The binder, a nanobody, covers a largely helical surface of a DUF1877 domain-containing protein from an unclassified Streptomyces. Small alanine and threonine side chains lie there beside long, positively charged arginines.

Target sequence: MNAYLQLRAVPPSALRNSATWLRKLFDDDDLAGDAVRDRMNRHRARNLDGHYGDHQLLYADAQVVLGGERVYPAGSKEPPFVVLTVAQATRVATFLTGSDFDDLWRPARAELLPRYGGAAEETRTRAAFASAHRELTAFYTATARHRNAVVKWLVP

Starting nanobody: QVQLQESGGGLVQAGGSLRLSCAASGRDFNIEFMGWYRQAPGKERELVATINTKRGTVYADSVRGRFTIARDNAKNTVYLQMNSLNPEDTAVYYCNADPQKLSSVKDKEYWGQGTQVTVSS

Modelled complex:
Amino acid sequence: MNAYLQLRAVPPSALRNSATWLRKLFDDDDLAGDAVRDRMNRHRARNLDGHYGDHQLLYADAQVVLGGERVYPAGSKEPPFVVLTVAQATRVATFLTGSDFDDLWRPARAELLPRYGGAAEETRTRAAFASAHRELTAFYTATARHRNAVVKWLVP
Amino acid sequence: QVQLQESGGGLVQAGGSLRLSCAASGRDFNIEFMGWYRQAPGKERELVATINTKRGTVYADSVRGRFTIARDNAKNTVYLQMNSLNPEDTAVYYCNADPQKLSSVKDKEYWGQGTQVTVSS
Repeated sequence: MNAYLQLRAVPPSALRNSATWLRKLFDDDDLAGDAVRDRMNRHRARNLDGHYGDHQLLYADAQVVLGGERVYPAGSKEPPFVVLTVAQATRVATFLTGSDFDDLWRPARAELLPRYGGAAEETRTRAAFASAHRELTAFYTATARHRNAVVKWLVP
Repeated sequence: QVQLQESGGGLVQAGGSLRLSCAASGRDFNIEFMGWYRQAPGKERELVATINTKRGTVYADSVRGRFTIARDNAKNTVYLQMNSLNPEDTAVYYCNADPQKLSSVKDKEYWGQGTQVTVSS
């Protein structure tokens, strides 16, 4: 199974809706968007592949990739939605803007490199994580500027 | 158990500057996040700026480029330098602090009493 994790910025009012409604938000993206709307929405969503948990190793206890409050779909076997309030998303953005990627990478590399081809591949591996870090930072910064919450969902 | 004391508000002409300060006091603990919010009459309280112990920052779009948040970690004190003020910046400004999580599970944030900033035309 090659699930991926999607992070999506949402207005805080959307968190009052049911898990079924939140699921439709992720399913209806293509229906609602043309190419122009999709380009405008890039800062409102971010996808991480099936190795999304590896990115969290950079962030220790900060709720960048994992973490938040679980919202369970009633009667569903699907994974829960995980939500960050506006305040929580703002704190993640503040953490990310204060972070130096080298300081995040240095303690994590010993665990990460064996998963990605070892030291021989470090330049390529580090560059991929640095790129994702920059995109996550941009996502959370835009989210906080717009006073949005975050919904995290493992797409099956 | 955290007390926040704001200072530095007042009346200023449009185009002017003010510097707000907020000192946090209480029992020994690290305050990871500090920030400023404001509330104009008839409006909801809104974010102005936040800063963490590593000086990461977030600014509201309406103040970016005009306001600067800074902190002194040793004193648990946060500052807001407000430049190029306009009448739309008129509000009560509240200091906010979120100390490190305690084992009691609840995140608890603290608020000051607020300081008035009034910008005249």

Residues are numbered sequentially along each chain, rather than by an antibody convention. All structures and changes in binding described here are computed, and none has been checked by experiment.

At the start, the nanobody's CDR2 loop lies along a target helix. Binder T50 hydrogen-bonds to target T94, binder N52 rests against the same threonine, and binder K54 meets target G98. Nearby, F33 of CDR1 and the acidic D98 and E109 of CDR3 gather around target R91. This design is the first reference, meaning the best so far, from which each variant is made and against which it is judged.

The first variant combines F to R at position 33 with D to R at position 98, and predicted binding is far weaker. In the reference, binder F33 lies against target R91 and T94, while binder D98 forms a salt bridge with R91. The variant cannot be placed reliably, so its contacts are unknown, but two new positive charges beside an arginine probably bring repulsion.

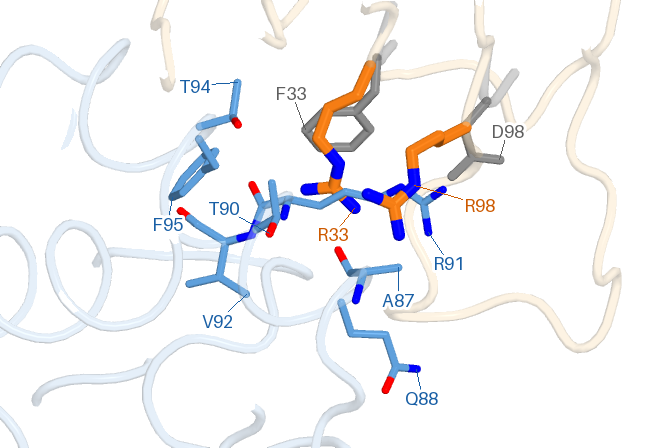
F to R at 33 and D to R at 98 are overlaid on the reference pose near target R91 and T94, with old side chains gray, new ones orange and target residues blue. Here and below, any dashes link polar atoms that lie close in one sampled model; some don't hold up in repeat predictions, and the text doesn't count them.

Pairing F to D at position 33 with N to S at position 52 is predicted to weaken binding greatly. Both original residues touch target T94, and no dependable pose emerges without them. Aspartate might seem a good partner for target R91, but it lacks the broad face that a ring offers an arginine. Either replacement, or both, could be responsible.

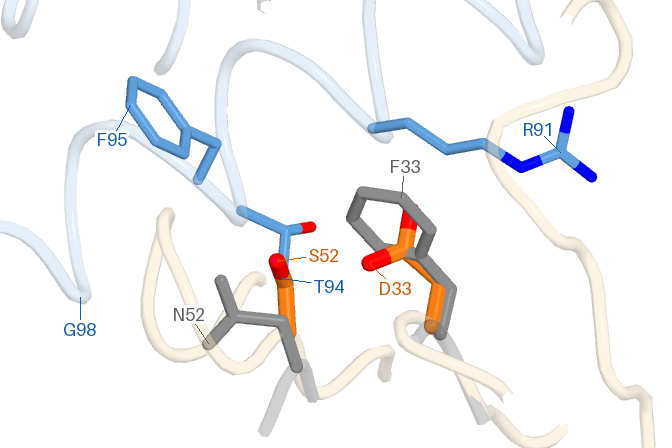
F to D at 33 and N to S at 52 appear on the reference pose beside target R91, T94, F95 and G98.

With N to L at position 52 alone, predicted binding is much weaker. Leucine is close to asparagine in size but puts hydrocarbon where an amide meets target T94. Polarity may therefore matter here, although the variant's pose is too uncertain to show how.

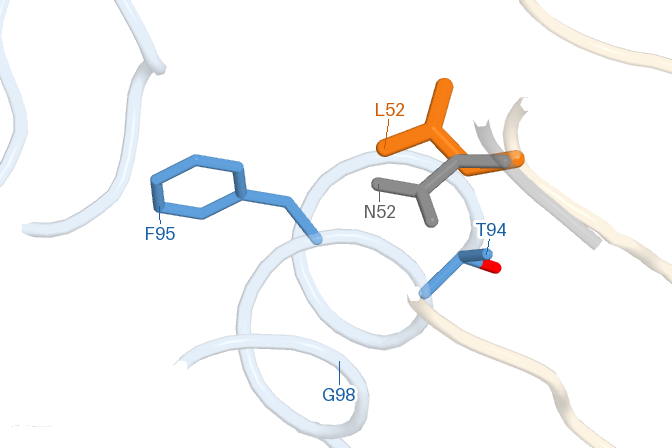
N to L at 52 is shown with target T94, F95 and G98.

Replacing N with F at position 52 is predicted to weaken binding sharply. No trustworthy new contacts are available. A plausible reading is that a rigid ring fits poorly where the compact asparagine rests on target T94.

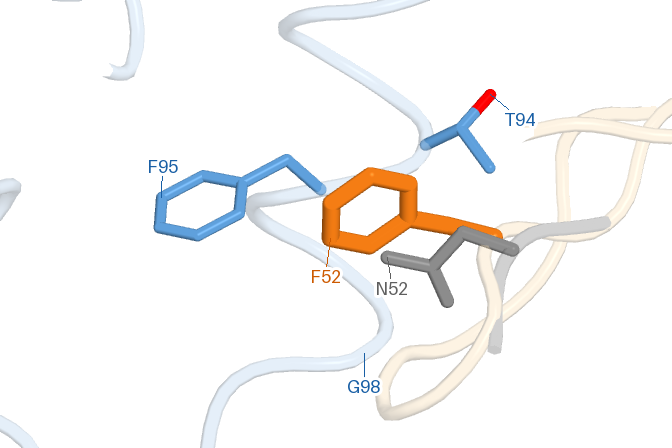
N to F at 52 is laid onto the reference pose near target T94, F95 and G98.

Next comes N to E at position 52, for which predicted binding is far weaker. Glutamate is polar, but adds length and a charge beside target T94, and the variant finds no convincing pose. Polarity alone seems insufficient.

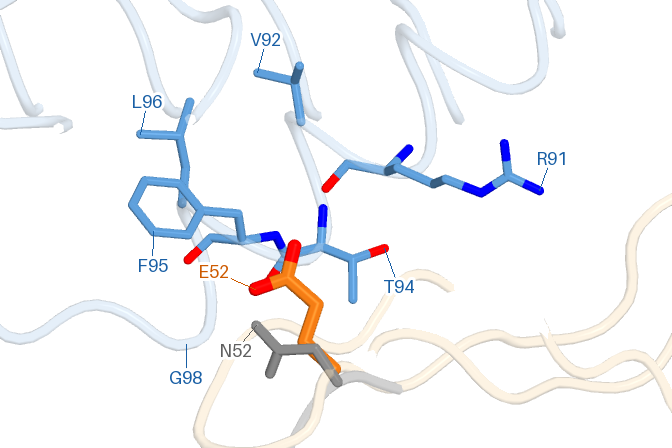
N to E at 52 is superimposed on the reference pose, with target R91, T94 and F95 among the residues drawn.

A triple replacement, G to F at position 56, T to R at position 57 and D to P at position 98, is predicted to weaken binding severely. In the reference, binder G56 grazes target T94, T97 and G98, and binder T57 makes a backbone hydrogen bond with target T97. The variant adds bulk at both sites, while proline removes a salt bridge to target R91 and constrains the CDR3 backbone. Its placement is uncertain, and these possible causes cannot be separated.

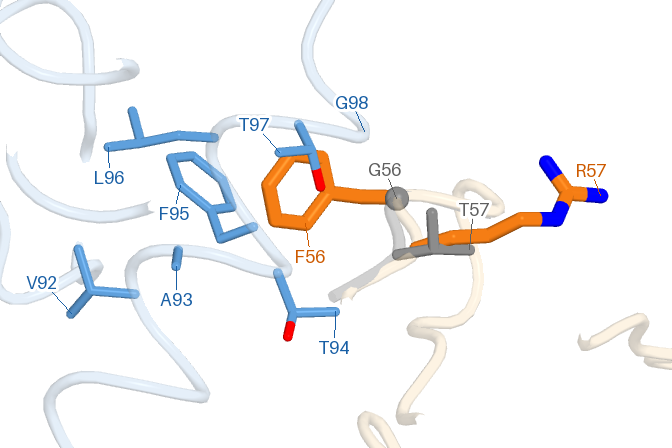
G to F at 56 and T to R at 57 are set on the reference pose along target residues V92 to G98.

When G to T at position 56 accompanies E to Q at position 109, predicted binding is much weaker. Neutral glutamine cannot keep the salt bridge from binder E109 to target R91, and branched threonine may crowd the helix or strain CDR2. Without a credible pose, both explanations remain inferences.

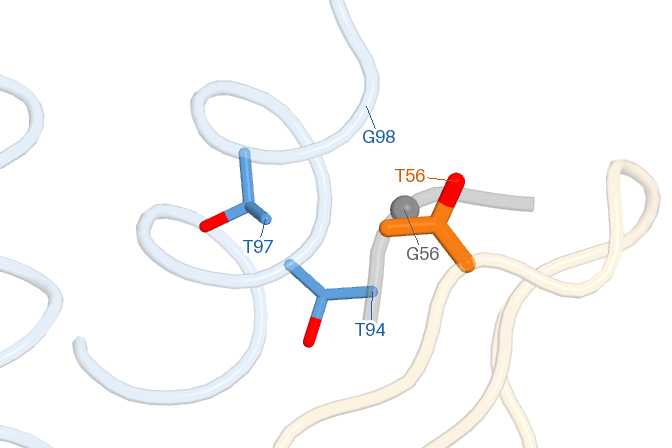
G to T at 56 is shown beside target T94, T97 and G98.

Combining F to D at position 33 with V to S at position 58 is predicted to weaken binding greatly. Binder V58 normally nestles against target A93, T94 and A144. The new contacts are unresolved, but making both binder positions smaller and more polar probably sacrifices nonpolar packing.

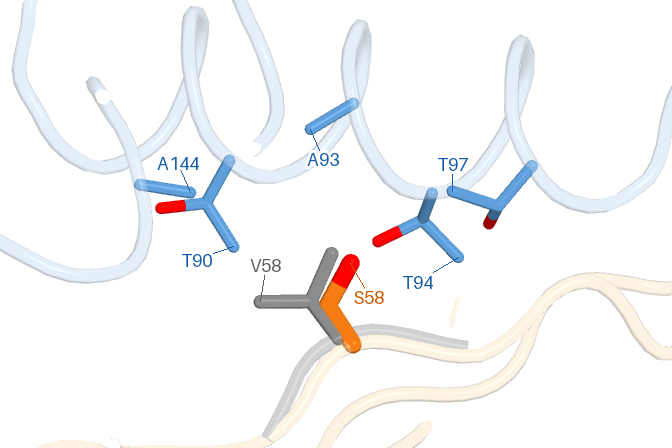
V to S at 58 is overlaid on the reference pose near target A93, T94 and A144.

For N to Y at position 52, predicted binding is far weaker. No reliable arrangement replaces the old contact with target T94. Taken together, the variants at this position suggest a need for asparagine's particular combination of compact shape and neutral polarity.

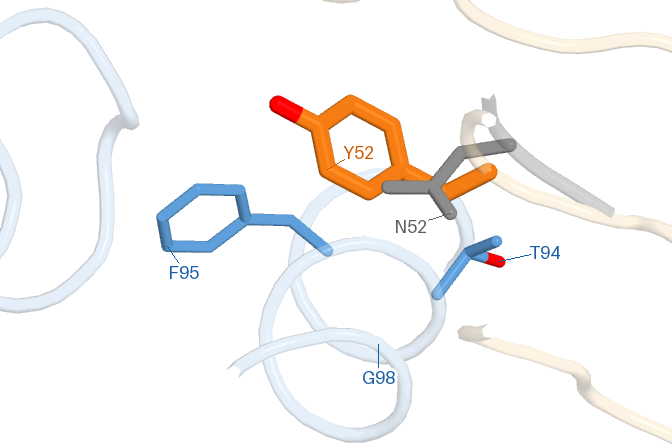
N to Y at 52 appears on the reference pose with target T94, F95 and G98.

Together, Y to V at position 59 and L to N at position 102 are predicted to strengthen binding. Binder position 59 only brushes target R145, before and after. In CDR3, L102 has no lasting contact, whereas N102 lightly touches target D61. These small differences do not explain the gain or show which replacement supplies it. Both pass into the new reference.

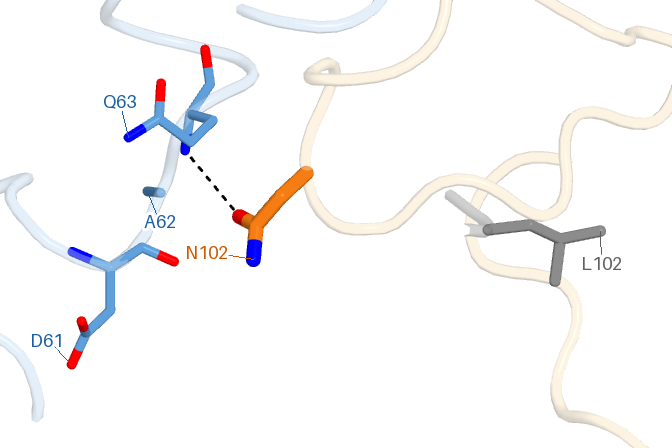
L to N at 102 is shown near target D61, A62 and Q63, with the old binder laid onto the new pose.

With S to V at position 103, predicted binding is stronger. The serine has no consistent partner, while the valine just reaches target R91. Its nonpolar branches may suit the neighborhood of target V92 and F95, though so faint a contact is thin evidence. V103 is carried forward.

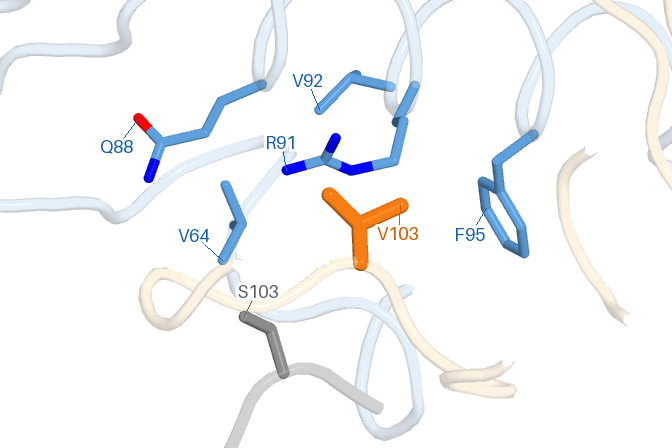
S to V at 103 is shown near target R91, V92 and F95, with the old binder overlaid on the new pose.

The next variant joins D to N at position 98, S to T at position 104 and E to D at position 109, and is predicted to strengthen binding. Binder N98 still lies against target R91 but gives up the salt bridge, while the shorter D109 keeps its own. Unlike S104, which has no stable contact, binder T104 packs against target G67 and L84, hydrogen-bonds to the backbone of G68 and makes a backbone hydrogen bond with Q88.

Its neighbors settle too. Binder N102 shifts from target D61 to Q63, and binder V103 gains backbone hydrogen bonds with target A62 and R91. Threonine's extra methyl group may help seat the loop, but no variant isolates it. All three replacements enter the reference.

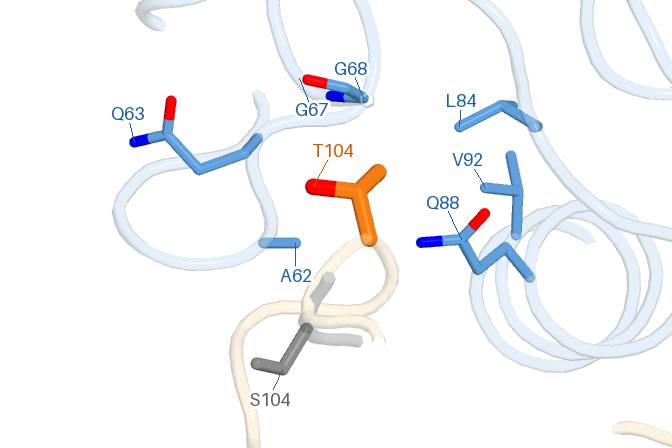
S to T at 104 is shown among target G67, G68, L84 and Q88.

Changing G to L at position 56 is predicted to weaken binding sharply. Glycine skims target T94, T97 and G98, and the leucine variant has no well-defined pose. This single replacement suggests that the site needs glycine's small size or backbone freedom, consistent with the earlier phenylalanine and threonine variants.

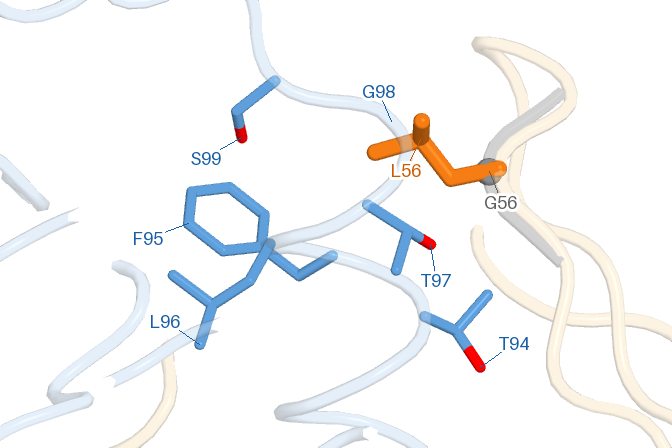
G to L at 56 is placed on the reference pose beside target T94, T97 and G98.

After T to D at position 57, predicted binding is much weaker. The reference has a backbone hydrogen bond here with target T97, and the variant cannot be positioned with confidence. That bond alone does not explain the loss; perhaps aspartate disturbs the loop shape that supports it.

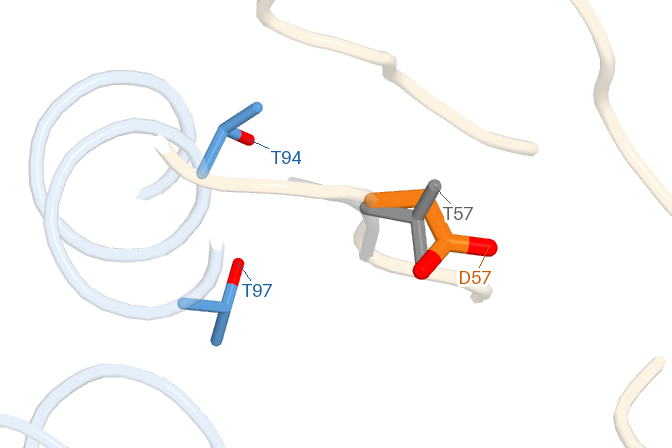
T to D at 57 is overlaid on the reference pose near target T94 and T97.

Restoring two starting residues, V to Y at position 59 and V to S at position 103, is predicted to weaken binding. Either residue at 59 only grazes target R145. Binder V103, however, packs against target A62, R91, V92 and F95, whereas S103 loses this packing and the backbone bonds and merely brushes target V64. Elsewhere, binder V58 gains contact with target T94 and binder N102 bonds to the backbone of target Q63, but framework residues L47 and D61 lose backbone bonds to target R147 and R145, respectively. Given valine's earlier benefit on its own, position 103 is the likelier cause. The reference stands.

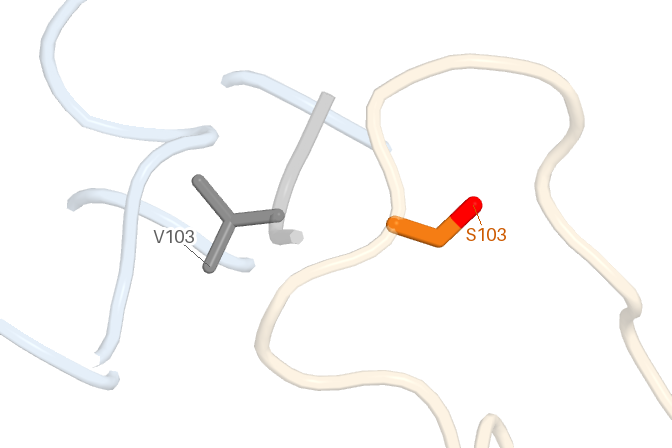
V to S at 103 is shown with the old binder laid onto the new pose and no target residue close enough to draw.

The best design overall thus carries V59, N98, N102, V103, T104 and D109. Its interface is modelled with confidence, and its predicted binding is far stronger than that of the starting nanobody.

Final sequence: QVQLQESGGGLVQAGGSLRLSCAASGRDFNIEFMGWYRQAPGKERELVATINTKRGTVVADSVRGRFTIARDNAKNTVYLQMNSLNPEDTAVYYCNANPQKNVTVKDKDYWGQGTQVTVSS

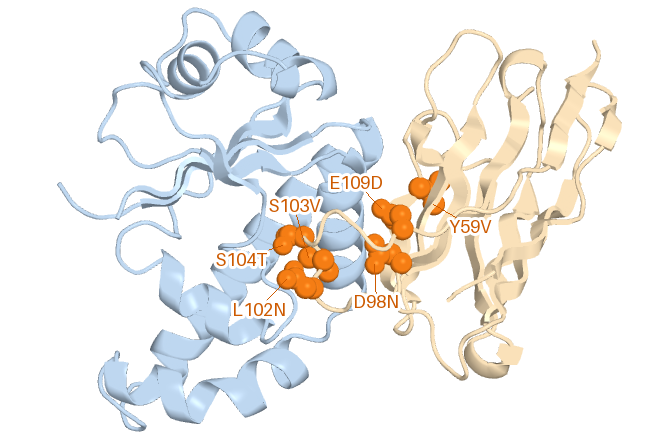
The whole final complex shows the target in pale blue and the binder in pale orange, with side chains that differ from the start as orange spheres.

For this target, the predictions favor a binder that preserves its close fit to the helix: an aromatic F33 against target R91 and T94, hydrogen-bonding threonines at 50 and 57, a compact amide at 52, glycine at 56 and a nonpolar V58. In CDR3 they favor a small hydrophobic valine at 103 and, as a group, neutral N98, T104 reaching target G67 and G68, and acidic D109 paired with target R91. Binder V59 and N102 are supported only as a pair. Salt bridges from binder E46 to target R147 and from binder K106 to target E69 extend the modelled interface, though neither is tested by a replacement. The changes to avoid are larger or charged side chains at 52, bulk at 56, aspartate at 57, and combinations that trade the ring at 33 for a charge or crowd target R91 with more arginines.